Designing a minibinder against a YbaK domain protein

A lysine in a surface loop lay at the heart of this site, offering a binder a positive charge, a long hydrocarbon stem and an accessible stretch of backbone. It belonged to our target, a YbaK/aminoacyl-tRNA synthetase-associated domain-containing protein from Bacteroidota.

The target sequence was: MHPNVYKVLHDNNIPYQEIRHDSFSFPIHSPVDFAKALNYELGRITKSVFLRSKQKDKYVMAVCSMGKKLDFGGLAALAGVAKLEVAEKQELADKIGYPVNGVCSIGLSPDIQVFIDKPLAAFPTVLVGSGEAAVEIELSPAALIDISKANASAITLE

The starting minibinder, 88 residues long, was: MKINPEESFVVENPKAGVDILLIMFNEPNLEEKVKELLKRAAEEAGVEPKDLVLPVIEWPTYGEADIGVDFDSKEDARRFAEAFKKEI

Computed backbone of the complex, before any changes:
Amino acid sequence: MHPNVYKVLHDNNIPYQEIRHDSFSFPIHSPVDFAKALNYELGRITKSVFLRSKQKDKYVMAVCSMGKKLDFGGLAALAGVAKLEVAEKQELADKIGYPVNGVCSIGLSPDIQVFIDKPLAAFPTVLVGSGEAAVEIELSPAALIDISKANASAITLE
Amino acid sequence: MKINPEESFVVENPKAGVDILLIMFNEPNLEEKVKELLKRAAEEAGVEPKDLVLPVIEWPTYGEADIGVDFDSKEDARRFAEAFKKEI
């Protein structure tokens, strides 16, 4: 995992499991296939989307289950901005330093506001990026919310 | 491009927008191809999008586009959604 993620988990004594998935025994063509390959319920596997205001004065990390649709209008309102846009690749590299397929809400700069979809809190554990490609972290949603300094809100369509 | 119809969806929202989740087979230039698909649907429907949010997540074996498209009216959003469904 990325050193920043490791430091946060260990400094806070967070129980977790590391899950490496460098190869699969069958083709993975969807989130459902990915969940089957990992042997986890799809709703426990997350995606993280990096967004910002048009003025580049507000940065947001939105975390929800794979296969769910983000409510961008609701996220903009929660962030106190008129509109959210997808952050550029250079902004991701400068602000986060994680690879695109290892992005997560752990170990981020304090100026990045984290939102975690409220239904995730109903699972005993969830899977998140580790800041390292093909490596996920399984931890409790309560721990994730705490160490991410996240706002747990309804940010997806239900 | 090849789309997984069972895990993809297109829904109109109450704020004159269309919410789209696309699960796609991975191939080169997914983001550009998704933009072309959106453009064709807008042209077919005779509408112009007011705004677009288009995060594309590329996994080694598939892609996911988590799309928000806004319009000036609910009727424009409806026309776009109908046209987009025909394109996929």
């Amino acid at each position: 995992m990325h050193p920043n993620v490791y430091k946060v988990l260990h400094d806070n004594n967070i129980p977790y499991q590391e899950i490496r998935h460098d190869s699969f025994s069958f083709p993975i063509h969807s989130p459902v296939d990915f969940a089957k390959a990992l042997n986890y319920e799809l709703g426990r596997i997350t995606k993280s989307v990096f967004l910002r205001s048009k003025q580049k004065d507000k940065y947001v990390m939105a975390v929800c289950s794979m296969g769910k649709k983000l409510d961008f209008g609701g996220l903009a309102a929660l962030a106190g901005v008129a509109k959210l846009e997808v952050a550029e690749k250079q902004e991701l590299a400068d602000k986060i330093g994680y690879p695109v397929n290892g992005v997560c809400s752990i170990g981020l700069s304090p100026d990045i506001q984290v939102f975690i979809d409220k239904p995730l809190a109903a699972f005993p554990t969830v899977l998140v990026g580790s800041g390292e490609a093909a490596v996920e972290i399984e931890l409790s949603p309560a721990a994730l919310i705490d160490i991410s300094k996240a706002n747990a809100s309804a940010i997806t369509l239900e | 491009m090849k789309i997984n119809p069972e895990e993809s969806f297109v829904v109109e929202n109450p704020k004159a927008g269309v919410d789209i989740l696309l699960i796609m087979f991975n191939e080169p230039n997914l983001e550009e191809k998704v933009k072309e698909l959106l453009k064709r649907a807008a042209e077919e429907a005779g509408v112009e999008p007011k705004d677009l949010v288009l995060p594309v997540i590329e996994w080694p074996t598939y892609g996911e586009a988590d799309i928000g498209v806004d319009f000036d009216s609910k009727e424009d959003a409806r026309r776009f959604a109908e046209a987009f469904k025909k394109e996929i």

Every structure here was modeled, and every effect on binding is an estimate that no experiment has tested.

That lysine was the target's K69. In the starting model it formed salt bridges with the binder's D19 and D66, while the target's K47 paired with the binder's E64 and D66. On one flank, binder residues V53 and P55 lay against a hydrophobic patch around target F72. On the other, binder T61 and Y62 met the target's stretch from I28 to P31. Each round made replacements in the current lead, initially this starting design.

Round one made the replacement E64R in the binder's fourth strand, and predicted binding was far weaker. The glutamate had formed a salt bridge with target K47, whereas the arginine variant could not be placed reliably on the target. Reversing the charge probably turned an attraction into a repulsion.

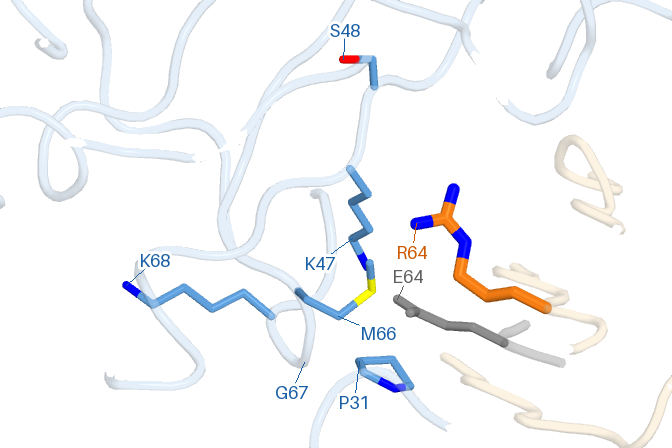
E64R is shown with target P31, K47, S48, M66, G67 and K68, the old side chain in gray, the new one in orange and target residues in blue. Throughout, dashed lines are the polar contacts of just the one model drawn; the description keeps to bonds found in a majority of the models.

Round two tried D19Y in the second strand, which ranked far lower. The aspartate had paired with target K69 and rested against L157. The tyrosine instead hydrogen-bonded to target K47 and leaned on F72, and the binder shifted. New contacts appeared, including a salt bridge from binder E31 to target K89, but they apparently could not make up for the original arrangement.

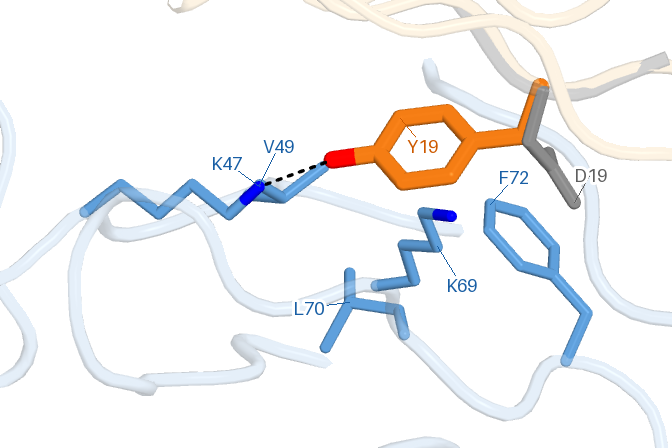
D19Y is shown with target K47, K69 and F72, the old binder superimposed on the new pose.

Round three combined E7N, in a loop, with D66S, in the fourth strand. The pair was strongly disfavored by the calculation. E7 had hydrogen-bonded to target S30 and the backbone of V32, while D66 had bridged target K47 and K69 and hydrogen-bonded to the backbone of L70. No convincing complex emerged. Losing the charge between the lysines was a plausible cause, although the two replacements were never separated.

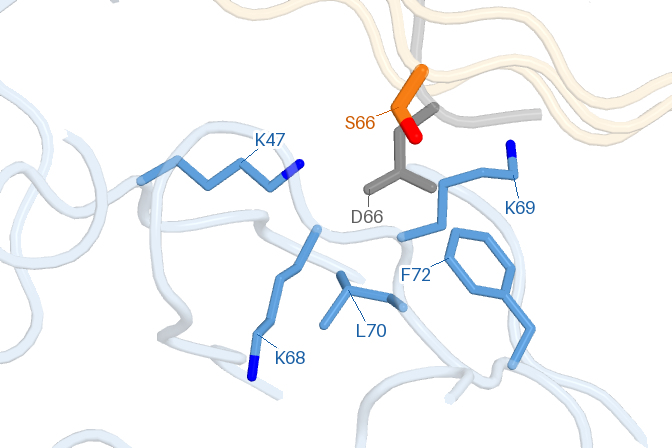
D66S is shown among target K47, K68, K69, L70 and F72.

In round four, the loop replacements V53A and P55H came together, and predicted affinity decreased. The small alanine lost the valine's hold on target F72. The histidine kept the proline's contacts with target F72 and V86 and added a hydrogen bond to the backbone of L84, but no longer reached V49. Poorer coverage of the hydrophobic patch may have been the cost, though neither change could be blamed alone.

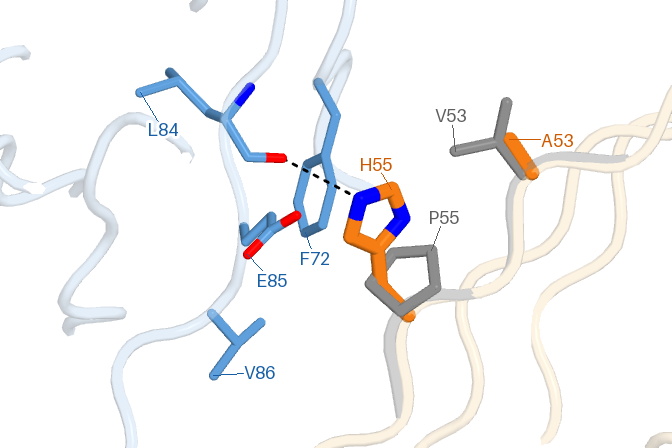
V53A and P55H are shown with target F72, L84, E85 and V86, the old binder overlaid on the new pose.

Round five made the single replacement P55I, which was predicted to be deleterious. Isoleucine touched target V49, F72 and V86, as proline had, and also reached L51. Elsewhere, however, binder T61 lost its hydrogen bond to target I28, and binder D66 no longer nestled against target L70. Proline restricts the backbone, so it may have held this loop in a shape that extra hydrophobic contact could not replace.

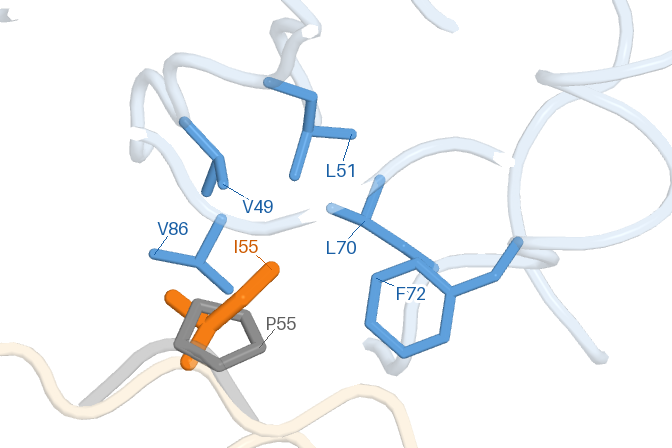
P55I is shown with target V49, L51, L70, F72 and V86.

With D66E in round six, predicted binding was weaker. The glutamate kept the salt bridge to target K47 and the hydrogen bond to the L70 backbone, but the bridge to K69 disappeared, as did the one from binder D19. The charge was unchanged, which suggested that the shorter aspartate fitted better between the lysines.

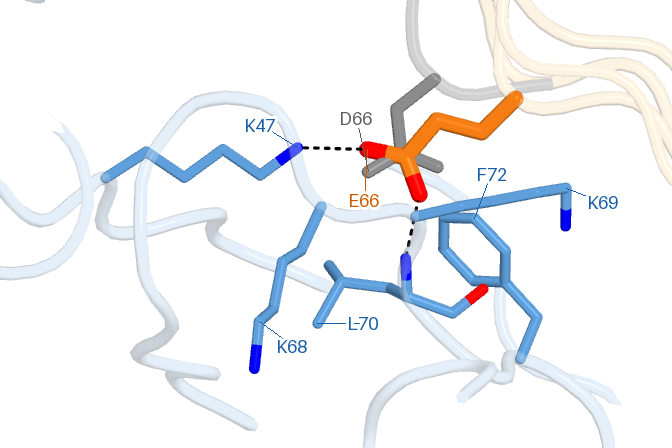
D66E is shown with target K47, K68, K69, L70 and F72.

Round seven introduced D19M, and predicted affinity decreased sharply. Methionine is flexible and hydrophobic, with no charge to replace the aspartate's salt bridge to target K69, and the model found no dependable binding position. As with tyrosine, losing the acid probably contributed.

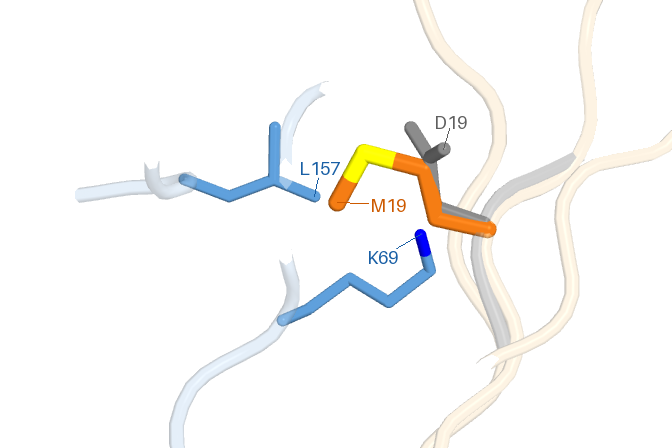
D19M is shown with target K69 and L157, the variant superimposed on the earlier design's pose.

D66W, in round eight, was predicted to be highly deleterious. A bulky, neutral ring system replaced the small acid that had joined target K47, K69 and the L70 backbone. The binder's placement became uncertain, plausibly through both crowding and loss of charge.

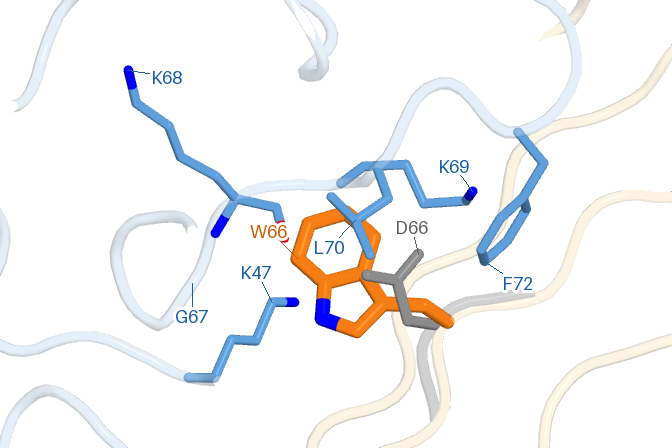
D66W is shown with target K47, K69, L70 and F72, the variant overlaid on the earlier design's pose.

Round nine tested D66Y, and the design ranked far lower. Again there was no trustworthy complex to inspect. Tyrosine's hydroxyl can form hydrogen bonds, but it cannot stand in for a carboxylate between lysines. Of the variants at this position, the one that kept the charge had suffered least.

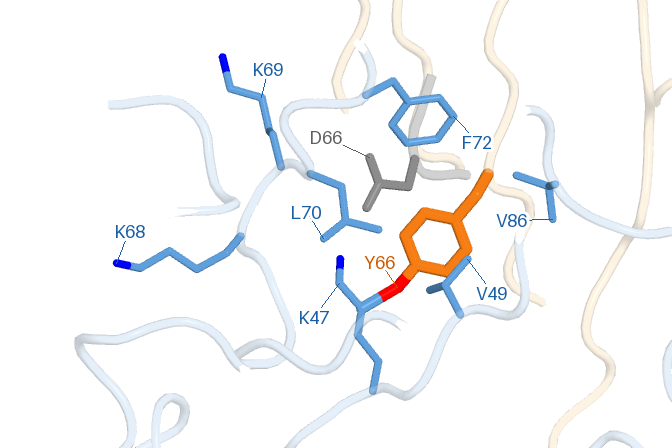
D66Y is shown with target K47, V49, K69, L70, F72 and V86.

Round ten placed T61W in the loop between the third and fourth strands, a replacement predicted to be roughly neutral. Threonine had touched target I28 and hydrogen-bonded to its backbone. Tryptophan gave up that bond and spread across target H21, F24, I28 and F34. The broader packing seemed to offset the loss and no more, so the starting design remained the current lead.

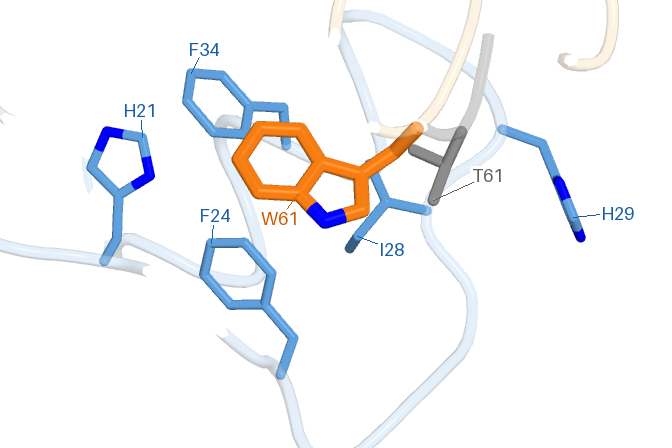
T61W is shown with target H21, F24, I28, H29 and F34.

In round eleven, the calculation heavily disfavored E64K. A lysine now stood where the glutamate had paired with target K47, and no reliable arrangement of the two proteins was found. Both positive side chains tried here had behaved alike, strengthening the case for charge repulsion.

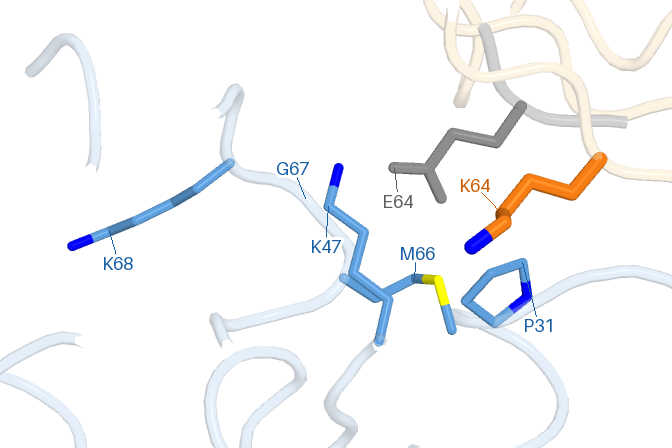
E64K is shown with target P31, K47, M66, G67 and K68.

Round twelve made F9Y in the first strand, and predicted binding was much weaker. Either ring lay against target K69, and the only other difference in contacts was that binder Y62 now reached target M66. The contacts did not explain why an added hydroxyl cost so much.

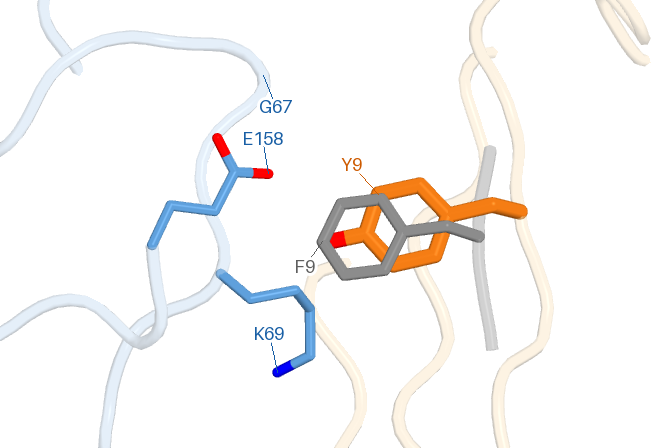
F9Y is shown with target G67, K69 and E158.

Round thirteen brought D19E, and predicted affinity decreased greatly. The glutamate still formed the salt bridge with target K69 and still touched L157. The losses came farther away, where binder P55, I57 and W59 parted from target V49, K47 and M66, respectively. Perhaps the longer side chain kept its partner at the expense of the wider fit. Charge alone was evidently not enough at position 19.

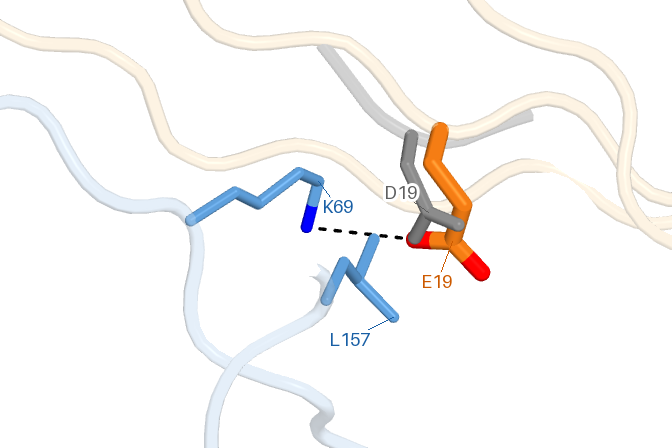
D19E is shown beside target K69 and L157.

I67M, in the fourth strand, ranked lower in round fourteen. This position hydrogen-bonded to target K69 through its own backbone, and methionine preserved that bond. Around it the interface rearranged: binder E58 gained a salt bridge to target K89, while binder D19 lost its bridge to target K69 and binder L21 left target G67. The side chain may therefore have acted indirectly, through the seating of the binder's sheet.

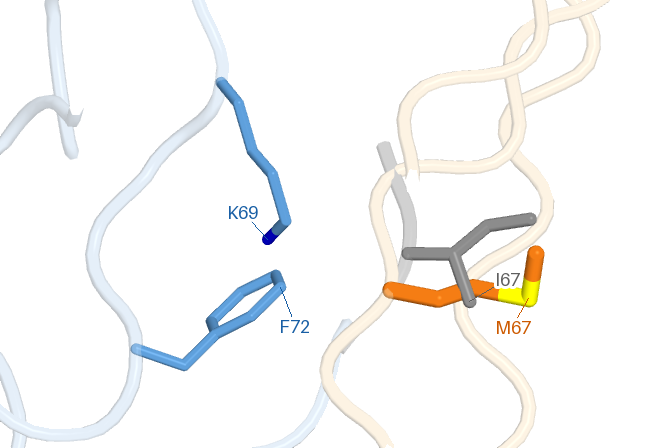
I67M is shown with target K69 and F72.

Round fifteen paired I20F, in the second strand, with the loop replacement T61G, and predicted binding was stronger. Position 20 only grazed target K69, before and after. At position 61, the threonine's hydrogen bond to target I28 gave way to a backbone-to-backbone bond between glycine and target H29. Binder W59 gained contact with target H21, binder I57 with target M66, and binder L21 with target K68, while binder E7 let go of target S30 and V32.

Glycine allows backbone shapes that other residues resist, so it may have let the loop settle more closely. The phenylalanine might also have adjusted the binder's own packing, and neither replacement was tried alone. Both were carried forward in the current lead.

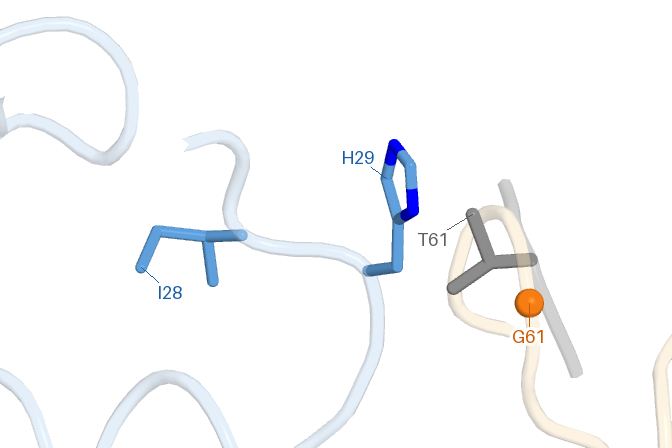
T61G is shown with target I28 and H29.

Round sixteen added V11R to the first strand of that design, and predicted affinity increased. Valine had made no lasting contact with the target, and arginine only brushed L157 and E158 at the target's C terminus. A long, positive side chain could be drawn toward that acidic end, though such slight contact left the explanation tentative. The replacement was kept.

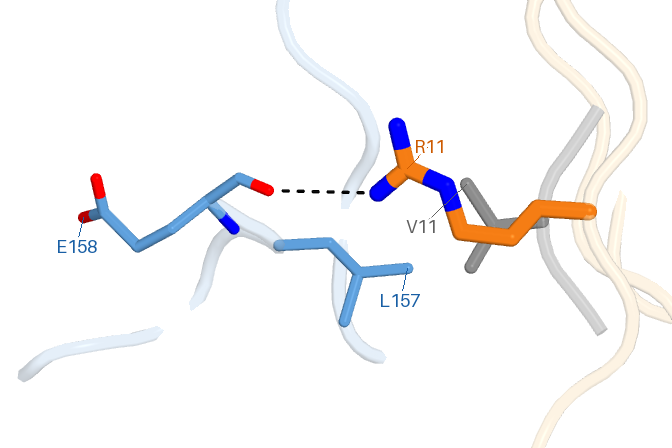
V11R is shown with target L157 and E158.

The best design overall thus carried V11R, I20F and T61G. It ranked far higher than the start, and its interface was predicted with confidence.

Its sequence was: MKINPEESFVRENPKAGVDFLLIMFNEPNLEEKVKELLKRAAEEAGVEPKDLVLPVIEWPGYGEADIGVDFDSKEDARRFAEAFKKEI

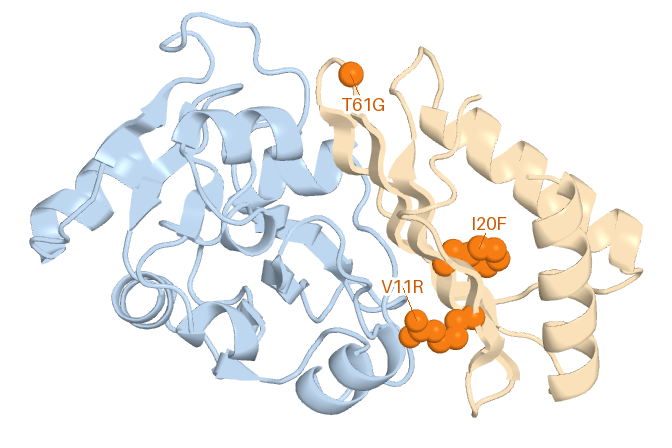
The whole final complex is shown with the target in pale blue, the binder in pale orange and the side chains that differ from the start as orange spheres.

So what did this target want from a binder? At the center, the predictions favored acids facing its lysines: binder D19 against K69, binder E64 against K47, and binder D66 between them, also bonded to the target's L70 backbone. Aspartate was preferred to glutamate at both 19 and 66. Around target K69, the calculation also preferred phenylalanine to tyrosine at binder position 9, and isoleucine to methionine at 67.

On the flanks, the predictions favored compact nonpolar residues, binder V53 and P55, over the target's V49, F72 and V86. They favored glycine at binder position 61 together with phenylalanine at 20, and in the final model binder W59 lay across a broad target surface that included H21, I28, P31 and F34. At the rim, they favored arginine at binder position 11, near the target's acidic end.

The changes to avoid, by these predictions, were a positive charge at binder position 64, a neutral or longer side chain at 19 or 66, and giving up the proline at 55. The predicted gains came with the charged center left intact and the residues around it adjusted.